# A nanobody against a RelE/ParE family toxin

The target was a type II toxin-antitoxin system RelE/ParE family toxin from Mucilaginibacter sp.

Target sequence: MAGRVILSAKAYADIDRIVEFNNNRNKSDIYSKKFIKSLYQQLKILENHKTVGIKIVEENIYVFIWDQYYIFYNLTGHDNVEISSIYHQKENVSR

Starting nanobody, numbered sequentially along the chain: DVQLQASGGGSVQAGGSLRLSCVASQNLDDFYKMGWYRQVPGSQRERVALIYDRITSYAGSVEGRFTISRDNAKNSIYLQMNNLKPEDSAVYYCRARSTGDYWGQGTQVTVSS

Predicted starting complex, target first:
């Protein structure tokens, strides 16, 4: 049985942050709806191609880049992909 | 003007199942996020399950037991609640987000041991 894509609590918070930023900037949720649809397509890619991202060896984490976004993930269990965080390229990725 | 109508609550023994429904007065594609929250007296509403188009999210306490779904033809979202526990007893509210923030009336869920 193929593993699943699992979003962490942080990944859900990151989705909300990105959506809120776009909604406030655009005074509209049209872009946010497109973002969510595109994100779903990327999660399906990761589900089917778990090592397509670039591996950051020191941190045992992968980064998948699409459009202006980074998806950070690791492989957990036998076949699961866990999404740890999602950032826009212009966001501060530091803690 | 957006209206949300929640239904499907009731009383059930622990281990039982319930299915909540929330009917919106307009097409679900108008909202980027919908979901279910719950509240016990004296506490803040807590997130139970959200749906961003086709991406779903669950609180840890309900993951594996609850399933959110949507049916655009019926302008409805659902919460299937399996293996219910007394701790799941609460008033359940549906919510829809666009640039506005809309809440339904609550529906009571009571789980007895």
């Amino acid at each position: 049985m193929a593993g699943r894509v699992i979003l962490s609590a942080k990944a859900y918070a990151d989705i909300d942050r990105i959506v809120e930023f776009n909604n406030n900037r655009n005074k509209s949720d049209i872009y946010s709806k497109k973002f969510i649809k595109s994100l779903y397509q990327q999660l399906k890619i990761l589900e089917n191609h778990k090592t397509v991202g670039i591996k950051i060896v020191e941190e045992n984490i992968y980064v998948f880049i699409w459009d202006q976004y980074y998806i950070f993930y690791n492989l957990t269990g036998h076949d699961n992909v866990e999404i740890s965080s999602i950032y826009h390229q212009k966001e501060n990725v530091s803690r | 003007d957006v209206q949300l109508q929640a239904s499907g609550g009731g009383s059930v023994q622990a281990g039982g199942s319930l299915r909540l429904s929330c009917v919106a007065s307009q097409n679900l594609d108008d909202f980027y996020k919908m979901g279910w929250y719950r509240q016990v007296p004296g506490s803040q509403r807590e997130r139970v399950a959200l749906i961003y188009d086709r991406i779903t999210s669950y609180a840890g306490s309900v993951e594996g037991r609850f399933t959110i779904s949507r049916d655009n033809a019926k302008n409805s979202i659902y919460l299937q609640m399996n293996n219910l526990k007394p701790e799941d007893s609460a008033v359940y509210y549906c919510r829809a987000r666009s640039t506005g923030d809309y809440w339904g009336q609550g529906t009571q869920v009571t789980v007895s041991s």

All structures and mutation effects described here were inferred from computer predictions, and none was measured.

## The margins of the interface

Round 1 tried F31W in the binder's CDR1, where F31 only grazed the target's K33. As I read the prediction, this was a large loss for binding. The model could no longer place the binder reliably, so there were no new contacts to inspect. Tryptophan's larger ring may have disturbed the loop, a reminder that a residue with little target contact is not necessarily free to change.

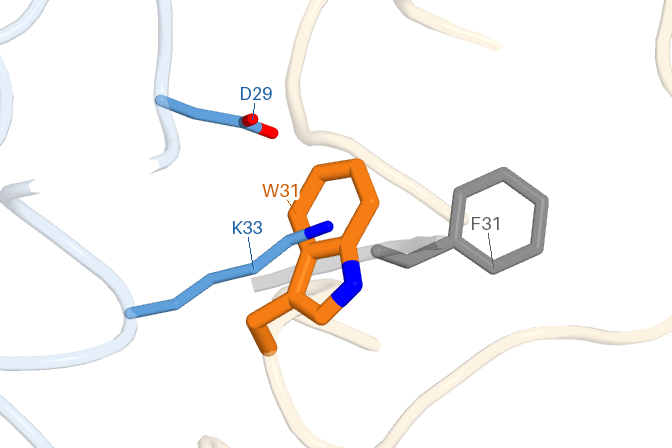
F31W near the target's D29 and K33, with the variant laid onto the earlier pose (old side chain gray, new one orange, target residues blue). Only one of the repeated predictions is pictured each time, with dashes for its possible hydrogen bonds; the text counts only contacts that most of the models share.

Round 2 combined S57D + S98L. In the binder's CDR2, S57 lay against the target's Y12, while S98 in CDR3 brushed the target's D29. This variant lost much of its predicted affinity, and its position on the target became uncertain. A charge beside an aromatic ring and a greasy side chain beside an aspartate are both plausible liabilities, but their effects could not be separated.

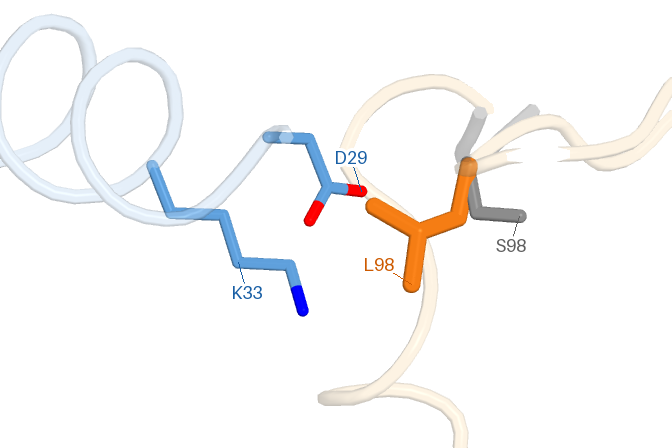
S98L near the target's D29 and K33, with the variant laid onto the earlier pose.

Round 3 tried S57K + T99V, replacing the serine beside the target's Y12 and a CDR3 threonine that rested on the target's S28. Against the running best, still the starting design, predicted binding was weaker. K57 kept the Y12 contact, and V99 touched the target's S28 and D29, making a backbone hydrogen bond to the latter. The binder's Y32 also gained a hydrogen bond to the target's N23. These added contacts did not explain the decline.

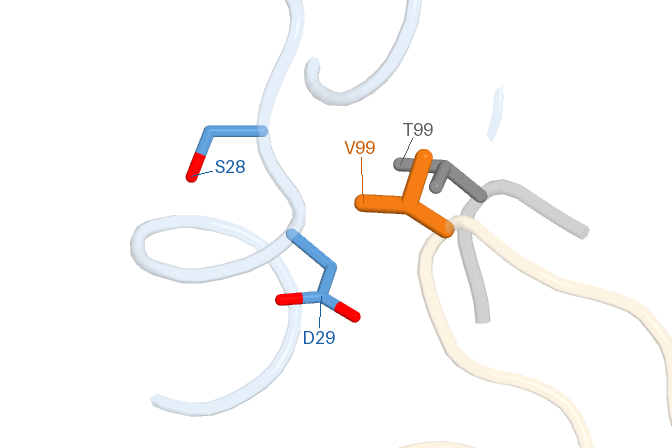
T99V with the target's S28 and D29.

## The target's D16 and the patch around Y40

Round 4 made K33H in CDR1, where the binder's K33 formed a salt bridge with the target's D16. With histidine introduced, binding was expected to weaken sharply, and no dependable arrangement of the complex emerged. Histidine is shorter than lysine and mostly uncharged at neutral pH, so the likely cost was the loss of a positive charge within reach of D16.

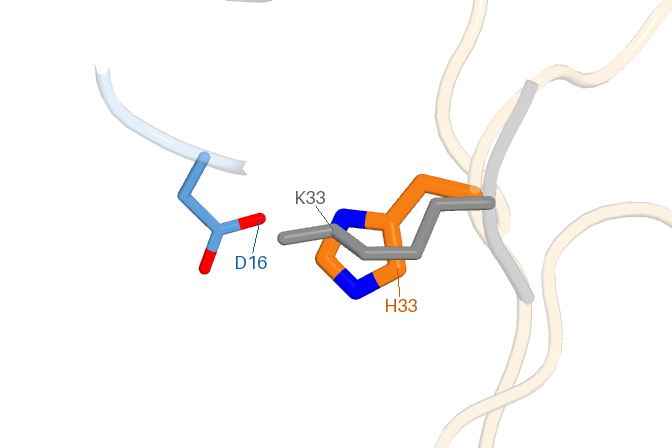
K33H near the target's D16, with the variant laid onto the earlier pose.

Round 5 tested I55H in CDR2. The binder's I55 nestled among the target's L7, L39, Y40 and L43. The variant was predicted to bind far less avidly than the running best, and the model could not settle on how it docked. This largely hydrophobic patch probably offered little to satisfy the polar nitrogens of a histidine ring.

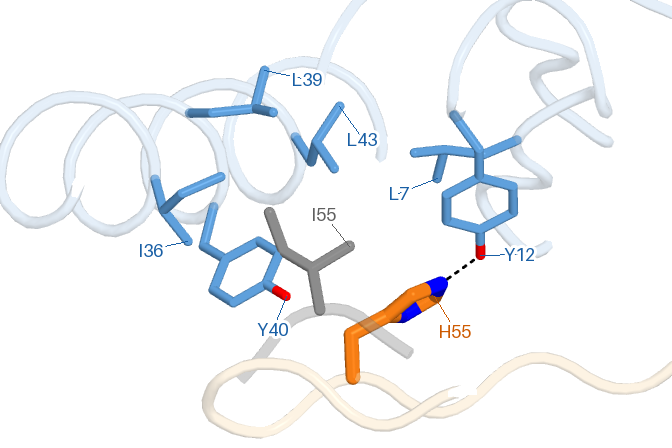
I55H with the target's L7, Y12, I36, L39, Y40 and L43.

Round 6 paired I55L + T99S, changing the same isoleucine and the threonine beside the target's S28. I read this prediction as a loss for binding. L55 still reached the target's L7, L39, Y40 and L43, whereas S99 left S28 and only skimmed the target's D29. Losing threonine's methyl group may have loosened that edge, although the pair did not isolate it.

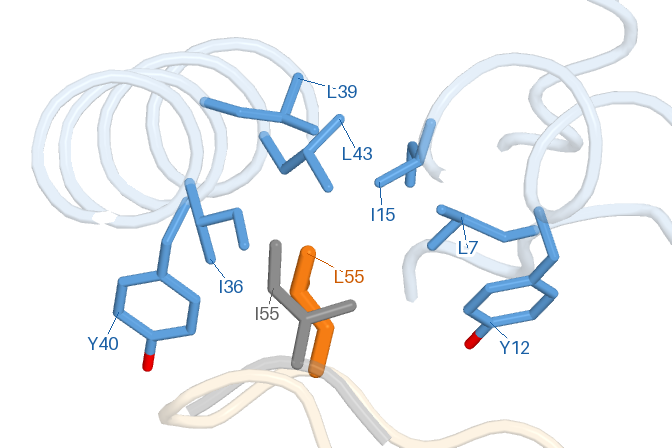
I55L with the target's L7, Y12, I15, I36, L39, Y40 and L43.

Round 7 brought Y52L + R54Y into CDR2. The binder's Y52 touched the target's I15, D16 and I36 and hydrogen-bonded to D16, while R54 leaned on the target's Y40. The variant lost affinity in the prediction. L52 contacted Y12 and I36 but no longer I15 or D16, Y54 stayed on Y40, and the binder's Y32 picked up a hydrogen bond to the target's N23. Leucine has no polar group to offer D16, which was a plausible cause, though R54Y may have contributed.

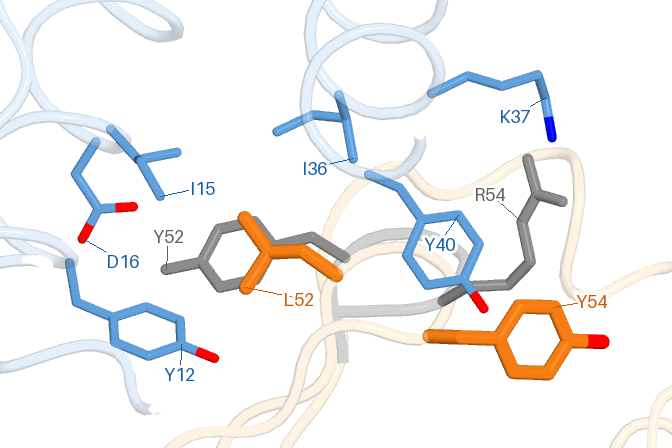
Y52L + R54Y with the target's Y12, I15, D16, I36, K37 and Y40.

## The helical face around the target's V19 and I36

Round 8 tried L28I + Y32W in CDR1. The binder's L28 had no consistent contact with the target, while Y32 sat against the target's V19 and I36. Compared with the running best, predicted binding was stronger, and both mutations were carried forward. W32 kept those neighbors and extended to the target's D16, E20 and D29, and the binder's Y52 gained a hydrogen bond to the backbone of the target's Y12. I28 remained out of steady contact. The broader ring covering more of the helical surface was the likelier explanation, but an effect of I28 on loop shape could not be excluded.

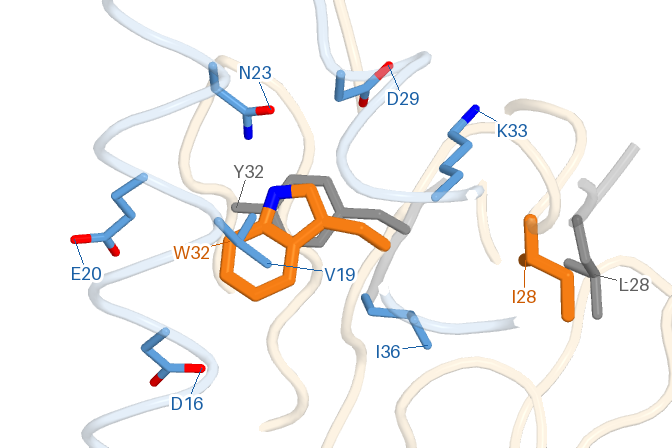
L28I + Y32W with the target's D16, V19, E20, N23, D29, K33 and I36.

Round 9 made D53F + R54E in CDR2. In the running best, D53 formed a salt bridge with the target's K37, and R54 touched and hydrogen-bonded to the target's Y40. With this pair introduced, binding was expected to improve, so both joined the running best. F53 lay across the target's K33, I36 and K37. E54 still touched Y40 without the hydrogen bond, and the binder's Y52 lost its bond to the Y12 backbone.

Exposed salt bridges often contribute little, and lysine's long carbon chain makes a good surface for an aromatic ring. E54 also kept a negative charge near the target's lysines. Either feature could have helped.

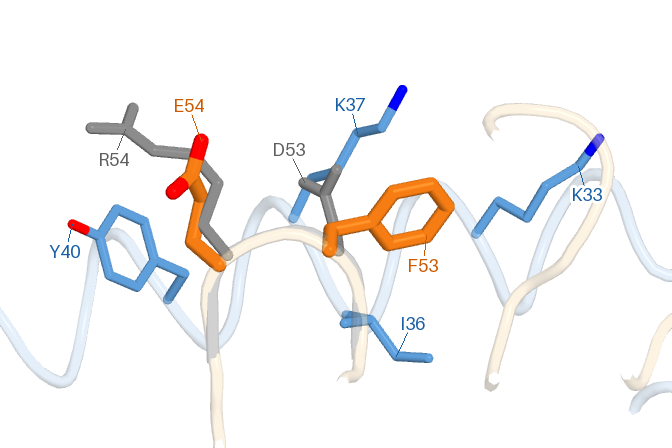
D53F + R54E with the target's K33, I36, K37 and Y40.

## CDR2, CDR1 and the target's Y12, D16 and Y40

Round 10 tested T56M, at a CDR2 residue whose backbone hydrogen-bonded to the target's Y12. The variant was predicted to bind about as avidly as the running best and was not kept. M56 made the same bond, as one might expect of a contact that did not involve the side chain.

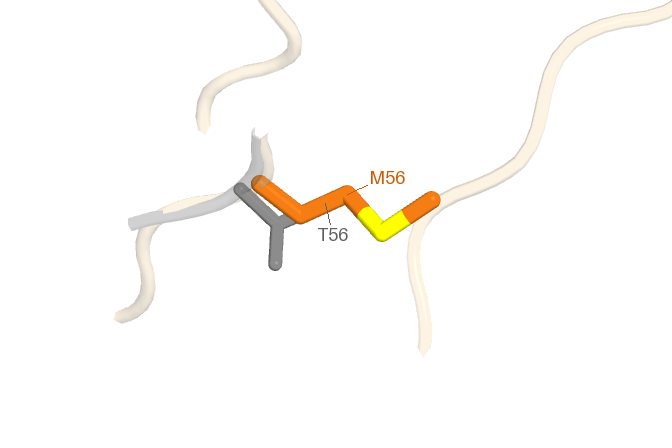
T56M, with no target residue close enough to be drawn.

Round 11 tried E54I, where the binder's glutamate rested against the target's Y40. To my eye, the prediction showed a large loss for binding. The model no longer docked the binder with any certainty. Arginine, tyrosine and glutamate had all managed to touch Y40 from here, and each has a polar tip and no branch at the beta carbon. Isoleucine may have strained the CDR2 turn or suited a partly exposed site poorly.

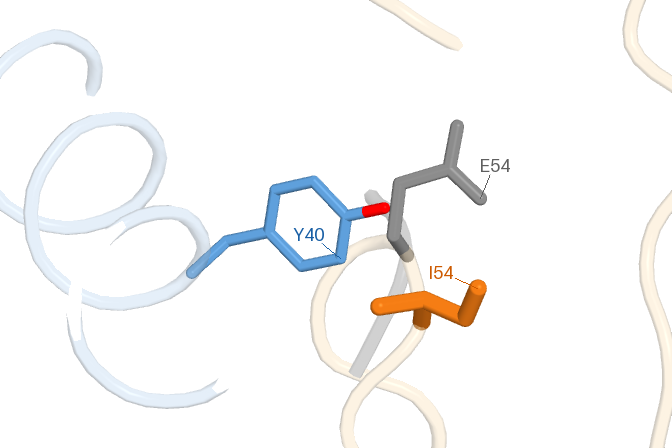
E54I with the target's Y40.

Round 12 made K33Y, again replacing the binder lysine that paired with the target's D16. This variant lost a great deal of predicted affinity. Y33 hydrogen-bonded to D16 and touched the target's Y12, but the binder shifted. Its W32 traded the target's D16 and D29 for S32, its Y52 traded I15 for L7, and its L50 met Y12. Taken with the histidine result, this suggested that a neutral ring could not replace the flexible, charged lysine, even when it reached D16.

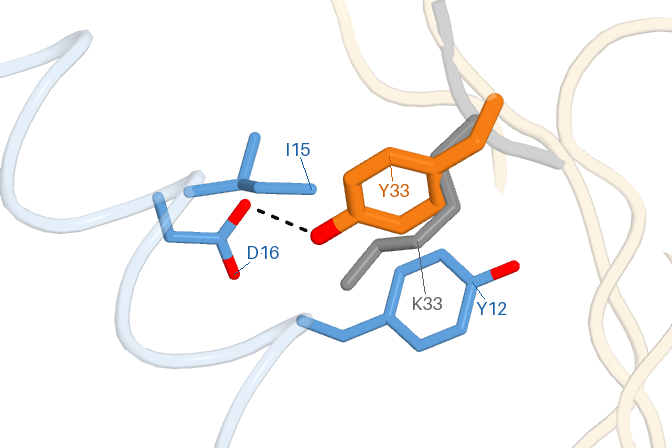
K33Y with the target's Y12, I15 and D16, the old binder laid onto the new pose.

Round 13 combined D30L + S57N. The binder's D30 in CDR1 made only glancing contact with the target's D29 and K33, and S57 lay against the target's Y12. Relative to the running best, predicted binding was much weaker, with no trustworthy placement of the binder. D30L removed a negative charge near a target lysine, and N57 may have crowded Y12. Every variant that replaced S57 had fared worse, but each carried a second mutation, so the case for serine was circumstantial.

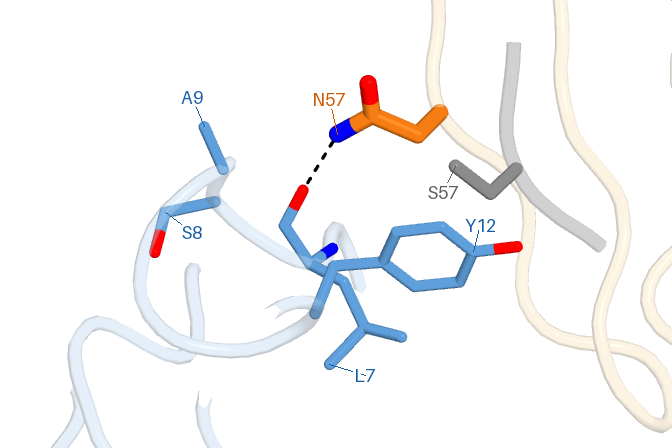
S57N with the target's L7, S8, A9 and Y12.

Round 14 tested Y52R alone. The binder's tyrosine still touched the target's I15, D16 and I36 and hydrogen-bonded to D16. With arginine in its place, binding was expected to improve, and the mutation entered the running best. R52 formed a salt bridge with D16 and kept the I36 contact, though the I15 contact disappeared and the binder's W32 drew away from the target's D29. Leucine, tyrosine and arginine offered D16 no polar partner, a neutral one and a charged one, respectively, which suggested that complementing this aspartate was what mattered here.

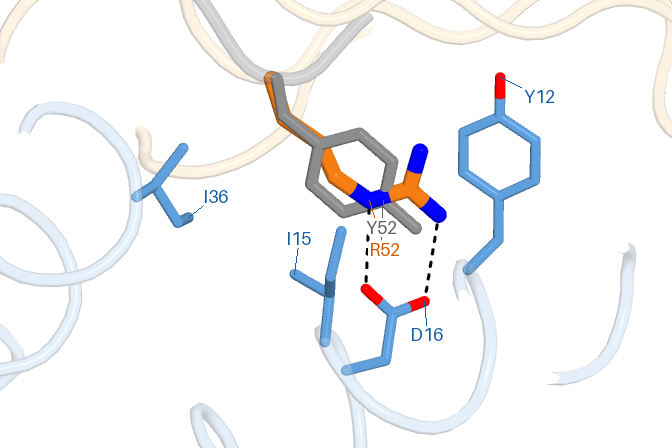
Y52R with the target's Y12, I15, D16 and I36.

Round 15 retried T56M with R52 in place, where the T56 backbone still bonded to the target's Y12. The variant was predicted to bind about as avidly as the running best, and threonine stayed. M56 preserved the bond, again suggesting that the main chain did the work.

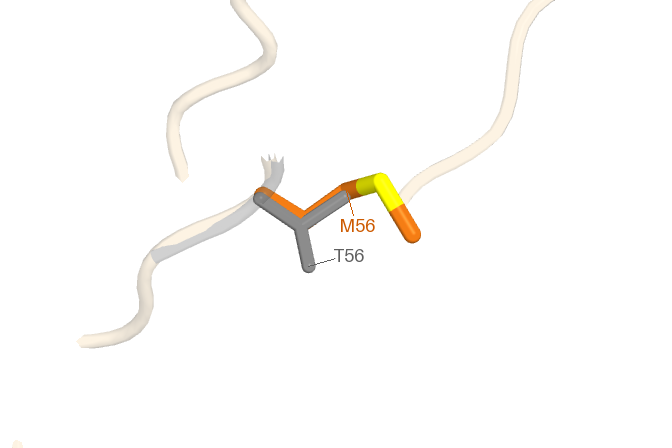
T56M in the R52 background, with no target residue near enough to be drawn.

Round 16 tried I55L by itself, with the binder's I55 now touching the target's L39, Y40 and L43. I took the prediction as a non-event for binding, and isoleucine was retained. Of those neighbors L55 kept only Y40, while the binder's R52 gained contact with the target's Y12. The patch apparently tolerated either aliphatic shape. This also pointed toward T99S as the trouble in round 6, although the background had since changed.

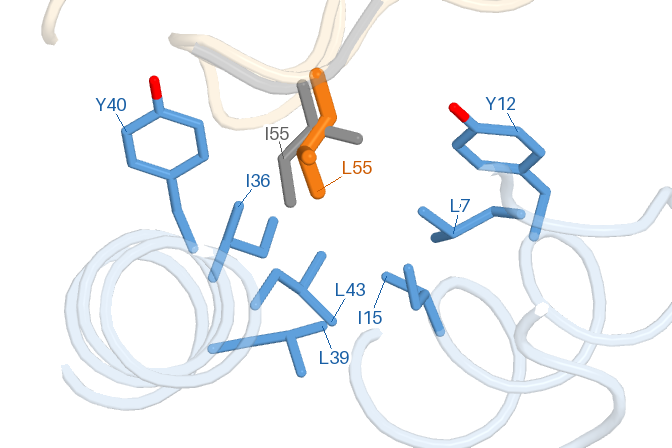
I55L with the target's L7, Y12, I15, I36, L39, Y40 and L43.

## The whole interface

The best design overall came from round 14 and carried L28I + Y32W + Y52R + D53F + R54E. Its interface was modelled with confidence, and its predicted binding was far stronger than that of the starting design.

Final sequence: DVQLQASGGGSVQAGGSLRLSCVASQNIDDFWKMGWYRQVPGSQRERVALIRFEITSYAGSVEGRFTISRDNAKNSIYLQMNNLKPEDSAVYYCRARSTGDYWGQGTQVTVSS

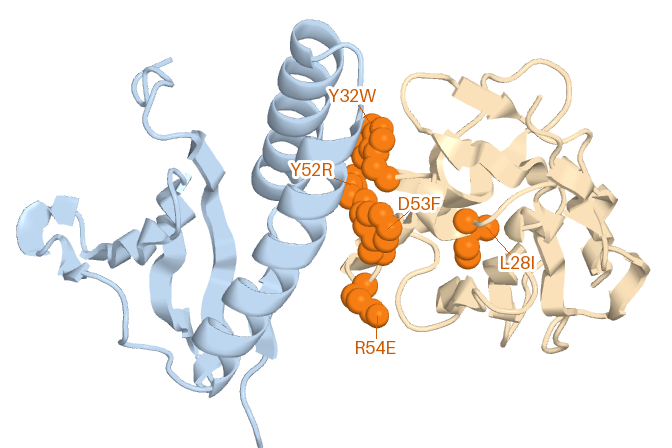
The final complex, with the target pale blue, the binder pale orange and the side chains that differ from the start as orange spheres.

Above all, the predictions favored positive charge at the target's D16, supplied by the binder's K33 and R52. The binder's R97 formed a further salt bridge with the target's E20, though it was never varied. They also favored broad aromatic rings around the target's I36, with W32 reaching toward V19 and F53 lying across the target's K33 and K37, although each arrived with a companion mutation.

The target's L39, Y40 and L43 patch suited an aliphatic residue at binder position 55, with the polar glutamate preferred over isoleucine at 54. Position 56 contributed through its backbone and accepted threonine or methionine. On less direct evidence, S57 beside the target's Y12 and T99 beside its S28 and D29 were best left alone.

The predictions argued against replacing the binder's K33 with a neutral ring, putting histidine into the hydrophobic patch, placing isoleucine at 54 or enlarging F31 to tryptophan. Extra contacts alone were a poor guide, and what the predictions favored was charge at the target's D16 with nonpolar cover over the neighboring helical surface.